The target was phosphatidylglycerophosphatase A from Bacillaceae.

Target sequence: MNNQQDLYLAAKTALSDRGVDLNELAILVCNAQRKHNPDITEEIAMHHINSVLKKREIQHAILTGIALDVAAEQKLLPEPLLGIIERDEGLYGVDETLAMSITGCYGSIASSNFGYFDITKPGIIGLYNDKKAKPGEVHTFLDDILCSIVAASCSRLAHRNG

Starting minibinder sequence: GLEEMLAELAEIERIYQAGLDAIEEIYQADLANGMDPDEARRKAMRQAIRFYRIYRAHLYLLANQ

Predicted complex (target, then binder):
């Protein structure tokens, strides 16, 4: 009915269907922000995560990236793209470009923090990056998307405090 | 204002340096865990190239705000 509400639910469902627990992302937001906001709680972090998920551009990025991961798992993509996505080839770059469309809604600091989380892959993000932990699954786009949601949430919190 | 933009740039540069430090730490940990030195170097270089692309992209975003 309401297209914005429909996309919000679709994005959250897509994340849940991939096994993403948003509470785990809230923990990452808290850890990243505790030095700047010592009163941060997981409830506050979750509020900002949900606010990030309400933006249309972010909903589109989530749906697109997850669809590509799923299509690769199901071998529905043509070569050479299938192999590129399945192996998460390091110089592919399209996954990071899509994730940065999320942080682009929140500015340069969000995009910088995305890069940092993409290197360090904290918490649940590292689990999706570890192919041995989830054999047969493709998370080439998902782990970058999670990094960008966390980074965008952190930027949102920093803006409120500043 | 200019003061705010310079503060933002300083924070971007701090984050970039923190990421480079993390790449070095991961590299040293990989070596300590027995990873082939050439493989560890290639992994670190891929991380560095990817992060440099991100760094350049967000500098462009700052300039176009």
């Amino acid at each position: 009915m309401n297209n914005q509400q429909d996309l919000y639910l679709a994005a959250k469902t897509a994340l849940s269907d991939r096994g993403v627990d948003l509470n785990e992302l809230a923990i990452l937001v808290c850890n990243a922000q505790r030095k700047h906001n010592p009163d941060i709680t997981e409830e506050i972090a979750m509020h900002h995560i949900n606010s990030v998920l309400k933006k249309r551009e972010i909903q589109h990025a989530i749906l697109t990236g997850i669809a590509l991961d799923v299509a690769a798992e199901q071998k529905l993509l043509p070569e050479p793209l299938l192999g590129i996505i399945e192996r998460d080839e390091g110089l592919y770059g399209v996954d990071e470009t899509l994730a940065m469309s999320i942080t682009g809604c929140y500015g340069s600091i969000a995009s910088s923090n995305f890069g940092y989380f993409d290197i360090t892959k904290p918490g649940i993000i590292g689990l999706y990056n570890d192919k041995k932990a989830k054999p047969g699954e493709v998370h080439t786009f998902l782990d970058d998307i999670l990094c960008s949601i966390v980074a965008a949430s952190c930027s949102r919190l920093a803006h409120r405090n500043g | 204002g200019l003061e705010e933009m310079l503060a933002e740039l300083a924070e971007i540069e701090r984050i970039y340096q923190a990421g480079l430090d993390a790449i070095e730490e991961i590299y040293q940990a990989d070596l300590a865990n027995g990873m082939d030195p050439d493989e560890a170097r290639r992994k670190a270089m891929r991380q560095a190239i990817r992060f440099y692309r991100i760094y350049r992209a967000h500098l462009y975003l700052l300039a176009n705000q």

All structures and binding effects described here were predicted by computation, not measured.

The first design made two substitutions in binder helix 2, p.Ile49Glu and p.Leu61Gln. Ile49 had only grazed target Leu91, and Leu61 target Ser108. Predicted affinity was much higher, and this design became the parent. Gln61 hydrogen-bonded to target Ser108, while Glu49 made no lasting contact. An amide probably suited that serine better than leucine had, though the two effects were not separated.

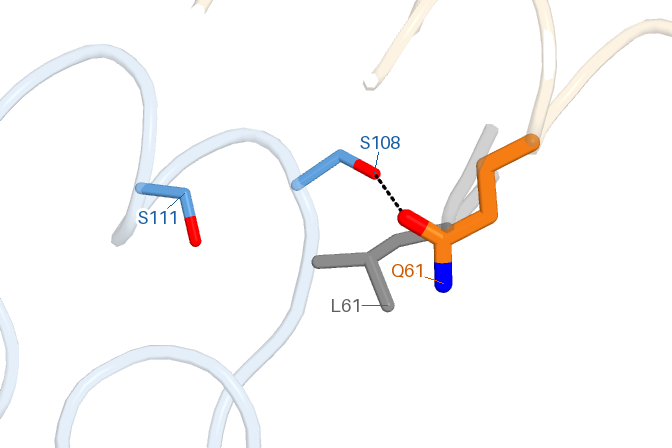
p.Leu61Gln beside target Ser108 and Ser111, with the old side chain gray, the new one orange and target residues blue. Dashes in these pictures mark polar contacts in a single prediction; some don't hold up in repeat predictions, and the text doesn't count them.

Next, p.Glu11Met in helix 1 accompanied p.Arg50Asn and p.Phe51Ile in helix 2. Glu11 had rested against target Ile109, Arg50 had formed salt bridges with target Glu96 and Asp118, and Phe51 had covered target Gly115, Tyr116 and Ile119. The design ranked far worse than the parent. No reliable binding arrangement emerged, but removing a positive charge from beside acidic residues was a plausible cause.

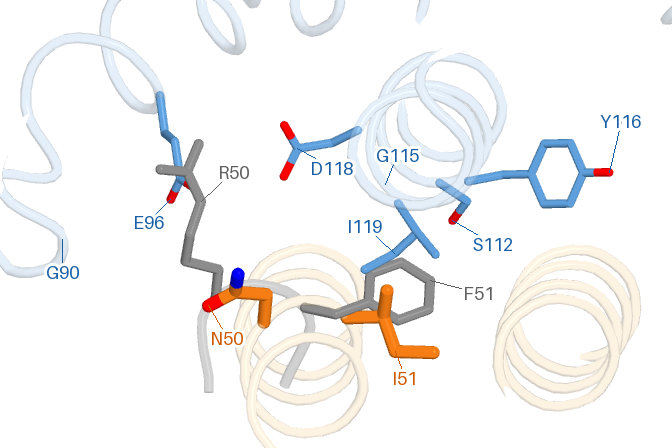
p.Phe51Ile and p.Arg50Asn near target Glu96, Tyr116, Asp118 and Ile119.

Another design combined p.Ile15Tyr, p.Arg50Gln and p.His58Trp. Besides the salt-bridging arginine, these replaced Ile15, which lay against target Ser112 and Asn113, and His58, against target Ser108 and Ser111. The combination was computed to be strongly unfavorable. The binder could not be placed with confidence; lost charge or crowding by the larger rings may have contributed.

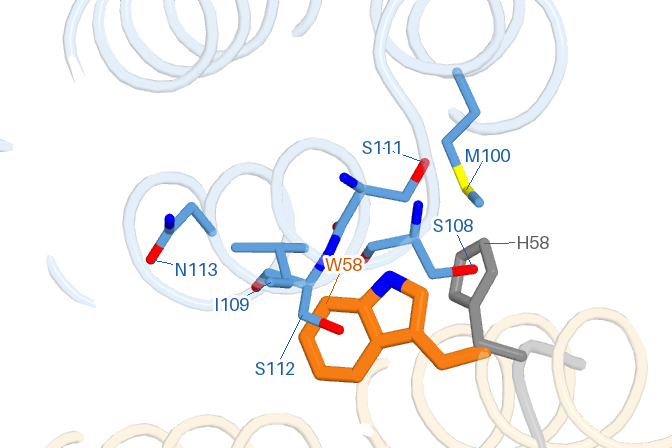
p.His58Trp overlaid on the parent's pose, near target Ser108, Ser111 and Ser112.

In helix 1, p.Glu8Gly removed a side chain touching target Ile109, and p.Ala22Gln lengthened one that just reached target Tyr116, Ile119 and Thr120. Predicted affinity was much lower. Glycine may have weakened the helix, but the modelled complex was too uncertain to supply an explanation.

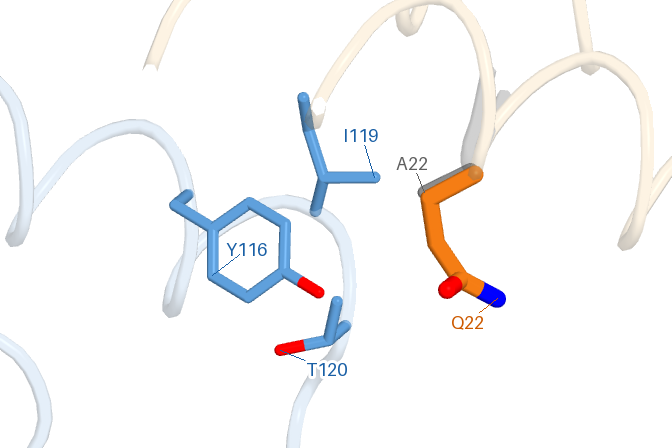
p.Ala22Gln beside target Tyr116, Ile119 and Thr120.

The substitutions p.Ala22Val, p.Ile26Asn and p.His58Ser came together. Ala22 had skimmed the patch around target Tyr116, Ile26 had leaned on target Ile119, and His58 on target Ser108 and Ser111. This design ranked far better and became the new parent. Val22 packed against target Tyr116, Ile119 and Thr120, Asn26 only brushed that isoleucine, and Ser58 hydrogen-bonded to the backbone of target Ser112. Elsewhere, binder Glu8 gained a hydrogen bond to target Ser108, and binder Arg50 a salt bridge to target Asp95. Fuller packing at 22 or less bulk at 58 could have improved the fit.

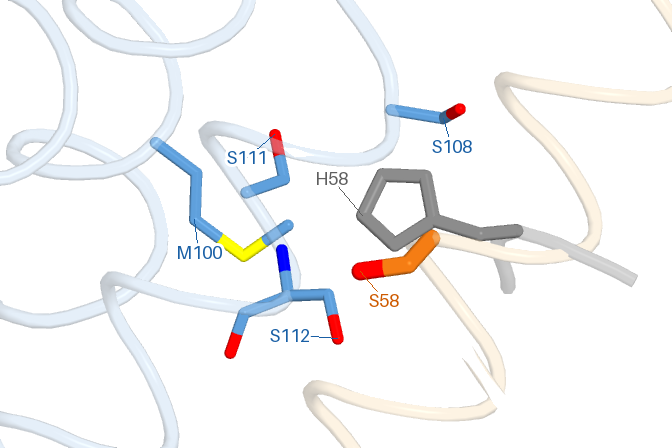
p.His58Ser among target Met100, Ser108, Ser111 and Ser112.

That parent received p.Ile12Ser, p.Ala18Thr and p.Arg53Tyr. Ile12 had contacted target Ser112 and Ala18 target Tyr116, while Arg53 had engaged the target's Glu96 carboxylate and Gly90 backbone. The result was a much lower predicted affinity. Ser12 hydrogen-bonded to target Ser112 and Thr18 kept the tyrosine contact, but Tyr53 merely grazed target Thr97. The new bond probably could not repay the loss of the arginine's interactions.

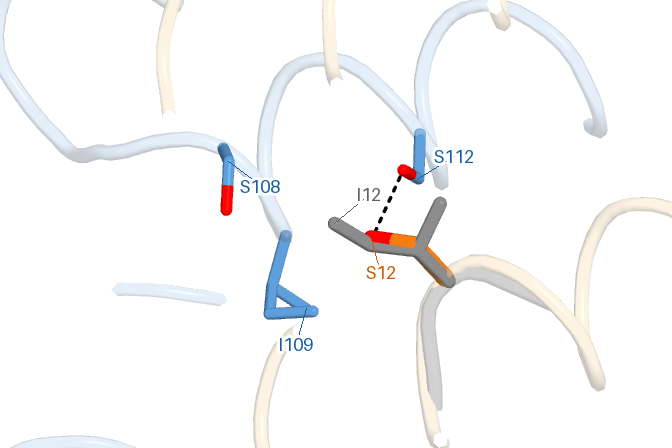
p.Ile12Ser near target Ser108, Ile109 and Ser112.

The following design carried p.Leu6Glu, p.Phe51His and p.Ser58Ala. Leu6 had no stable target contact, Phe51 had covered target Gly115 and Ile119, and Ser58 had bonded to target Ser112. Its ranking was essentially unchanged, so the parent was kept. Glu6 stayed off the interface, His51 still met target Ile119, and Ala58 lost the hydrogen bond. Small size at 58 therefore seemed more important than the hydroxyl.

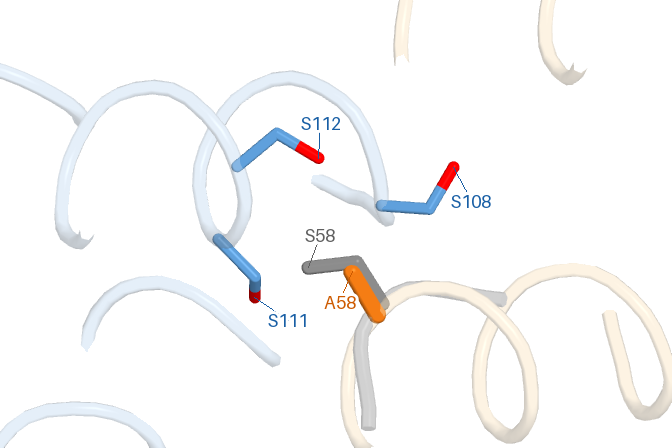
p.Ser58Ala beside target Ser108, Ser111 and Ser112.

The reversion p.Val22Ala, at the target's Tyr116, Ile119 and Thr120 patch, was paired with p.Leu62Arg, where leucine had scarcely reached target Ser108. The pair was computed to be about neutral and was not carried forward. Both new residues made only glancing contacts, while binder Asn26 gained a hydrogen bond to the backbone of target Ile119. Valine's extra packing appeared dispensable.

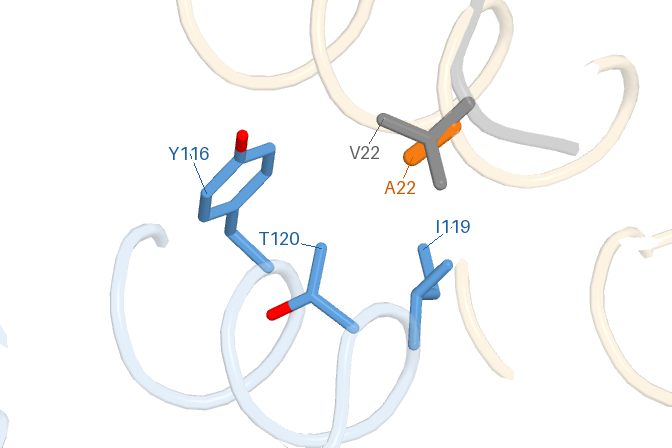
p.Val22Ala facing target Tyr116, Ile119 and Thr120.

With p.Ala18Leu, p.Ile54Asp and p.Gln65Ser, the changes spanned both helices and the tail. Ala18 had touched target Tyr116, Ile54 had sat against target Met100, Phe114 and Gly115, and Gln65 had bonded to the backbone of target Ser108. The design ranked far worse. Leu18 made little contact, Ser65 none that lasted, and Asp54 lost the methionine. Binder Arg50 also lost its salt bridges to target Asp118 and Asp144, suggesting that a carboxylate on this nonpolar patch disturbed the neighboring charge network.

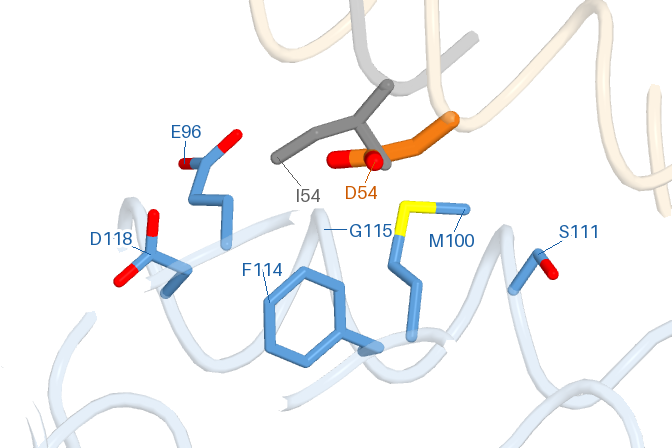
p.Ile54Asp among target Glu96, Met100, Phe114, Gly115 and Asp118.

Then came p.Glu8Leu and p.Arg50Pro. Glu8 had contacted target Ser108 and Ile109, and Arg50 had paired with the target's acidic cluster of Asp95, Glu96, Asp118 and Asp144. Predicted affinity was far lower. Leu8 kept only the isoleucine contact, and Pro50 hardly reached target Glu96. Proline removed the charge pairing and probably strained helix 2 as well.

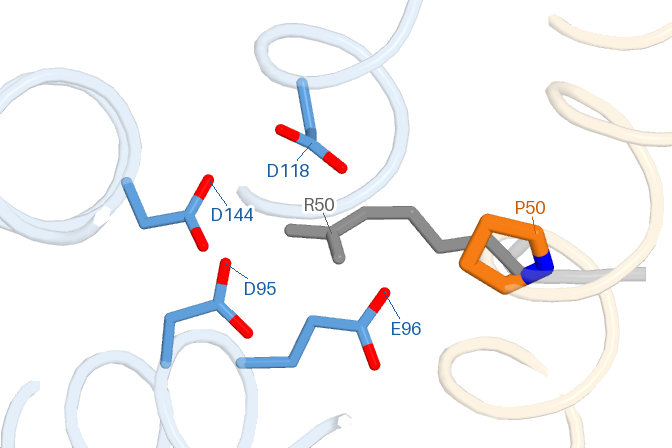
p.Arg50Pro facing target Asp95, Glu96, Asp118 and Asp144.

In helix 2, p.Arg50Tyr, p.Gln61Lys and p.Leu62Gln replaced the arginine at the acidic cluster, a glutamine hydrogen-bonded to target Gly107 and Ser111, and a leucine grazing target Ser108. Together they were computed to be highly unfavorable. Tyr50 hydrogen-bonded to target Asp118 and Gln62 to target Ser108, while Lys61 retained packing alone. Binder Arg53 also lost its salt bridge. Neutral hydrogen bonds were apparently a poor exchange for ion pairs.

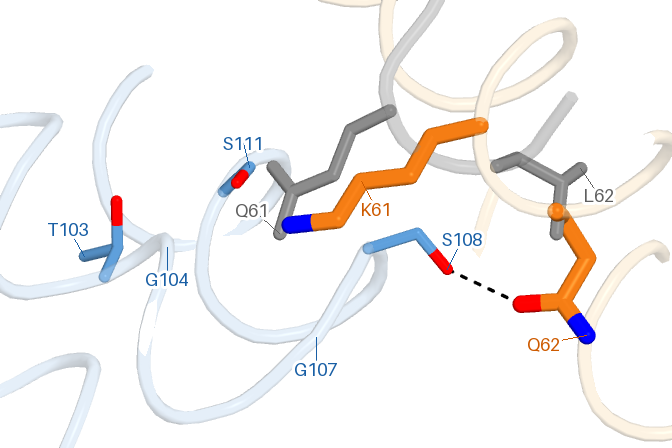
p.Gln61Lys and p.Leu62Gln near target Gly107, Ser108 and Ser111.

A further design joined p.Gly19Thr to p.Arg53Asn. Gly19 had lightly touched target Tyr116 and Ile119, and Arg53 had held target Gly90 and Glu96. It ranked much worse than the parent. Thr19 packed against both of glycine's neighbors, but binder Ala18 and Val22 lost their packing on the tyrosine, and Asn53 found no steady partner. Either wedging at 19 or the missing salt bridge could have been responsible.

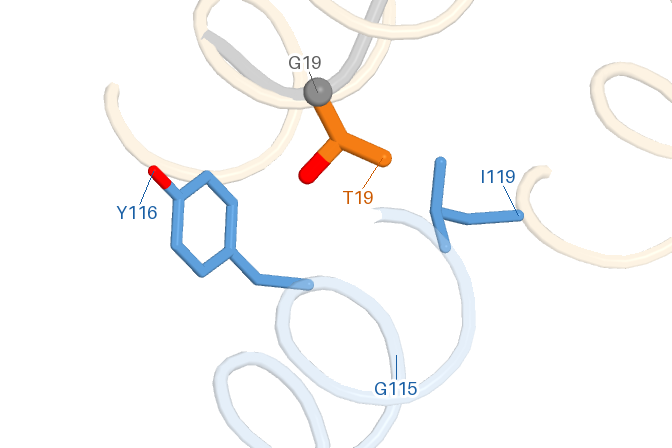
p.Gly19Thr beside target Gly115, Tyr116 and Ile119.

In helix 1, p.Glu8Thr and p.Ile15Gln altered residues that had met target Ser108 and Ile109, and target Ser112 and Tyr116, respectively. Much lower predicted affinity followed. Thr8 kept its packing without the hydrogen bond, and Gln15 traded packing for a hydrogen bond to target Asn113. The surface beside the tyrosine may have preferred a nonpolar partner.

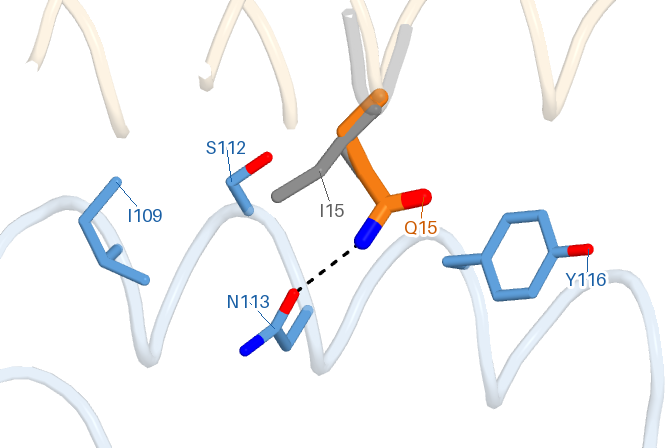
p.Ile15Gln near target Ile109, Ser112, Asn113 and Tyr116.

The next pair was p.Glu8Arg, at the contact with target Ser108 and Ile109, and p.Val22Ile, against target Tyr116, Ile119 and Thr120. This design ranked worse. Ile22 preserved valine's contacts, whereas Arg8 lost the hydrogen bond and most of its packing, and binder Gln61 released target Gly107. The contacts pointed toward position 8, without isolating it.

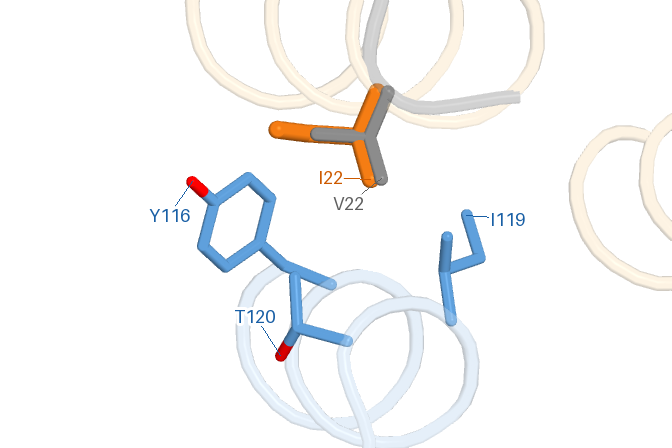
p.Val22Ile against target Tyr116, Ile119 and Thr120.

Helix 2 then took p.Arg50Ile, p.Ser58Arg and p.Leu62Phe, at positions that had faced the target's acidic cluster, Ser112 and Ser108, respectively. The set was computed to be very unfavorable. No dependable pose was found; lost charge at 50 and excess bulk at 58 were both plausible reasons.

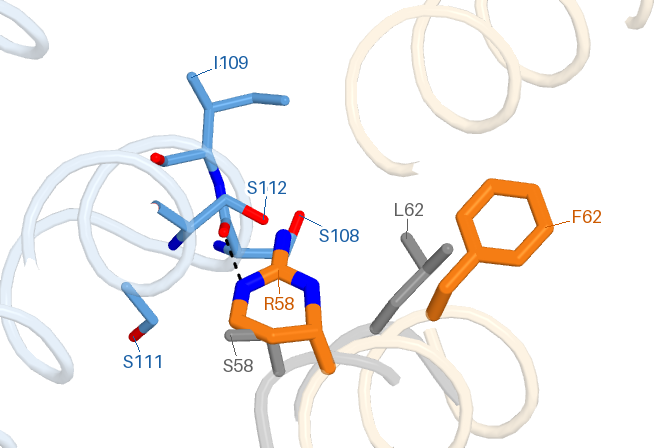
p.Ser58Arg and p.Leu62Phe near target Ser108, Ile109, Ser111 and Ser112.

The substitutions p.Glu11Asp, p.Ile12Val and p.Ile54Thr each shortened a side chain. Glu11 had rested on target Ile109, Ile12 on target Ser112, and Ile54 on target Met100, Phe114 and Gly115. Predicted affinity was lower. Asp11 and Val12 now barely reached the target, though Thr54 kept the same partners. Looser packing along helix 1, or added polarity at 54, may have accounted for the drop.

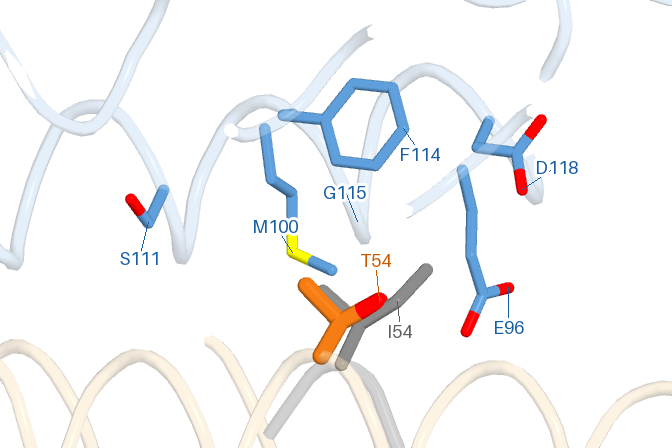
p.Ile54Thr among target Met100, Phe114 and Gly115.

In helix 1, p.Gln17Glu changed a residue without a steady target contact, and p.Asn26Ile reverted one that had brushed target Ile119. The design ranked about level with the parent, which was retained. Neither new residue made more contact than its predecessor, consistent with both positions being peripheral.

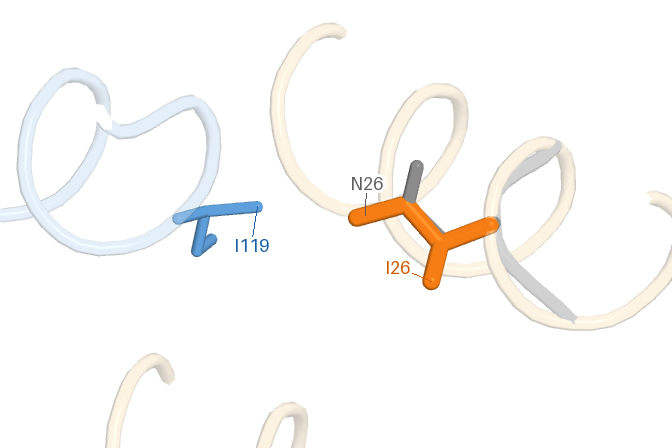
p.Asn26Ile beside target Ile119.

The best design overall was the fifth, carrying p.Ala22Val, p.Ile26Asn, p.Ile49Glu, p.His58Ser and p.Leu61Gln. It ranked far better than the starting binder, and its interface was predicted with confidence.

Final sequence: GLEEMLAELAEIERIYQAGLDVIEENYQADLANGMDPDEARRKAMRQAERFYRIYRASLYQLANQ

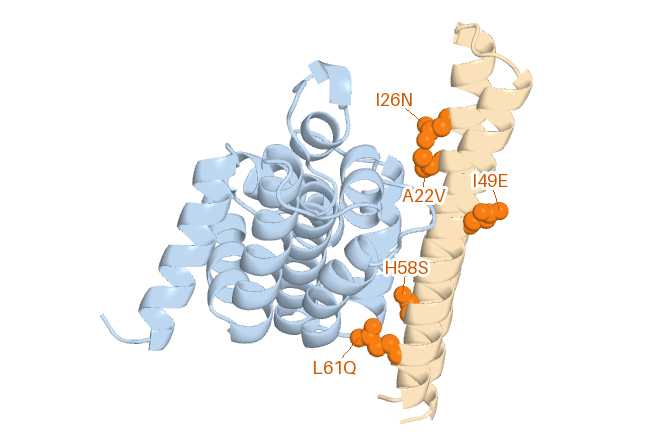
The final complex, with the target pale blue, the binder pale orange and side chains differing from the start as orange spheres.

The predictions favored arginine at binder position 50, facing target Asp95, Glu96, Asp118 and Asp144, and another at 53, reaching target Glu96 and Gly90. Every design that replaced either ranked far worse, although each carried other substitutions too. They also favored isoleucine at 54, against target Met100 and Phe114, and at 12 and 15, along target Ser112. Around target residues 107 to 112, the preferred binder had Glu8, a hydrogen-bonding Gln61 and a small serine or alanine at 58.

Binder positions 22 and 26 appeared more forgiving, accepting alanine or valine and asparagine or isoleucine, respectively. The changes to avoid, as inferred from these combined substitutions, were losing either arginine or Glu8, making 12, 15 or 54 polar, and placing a bulky side chain at 58.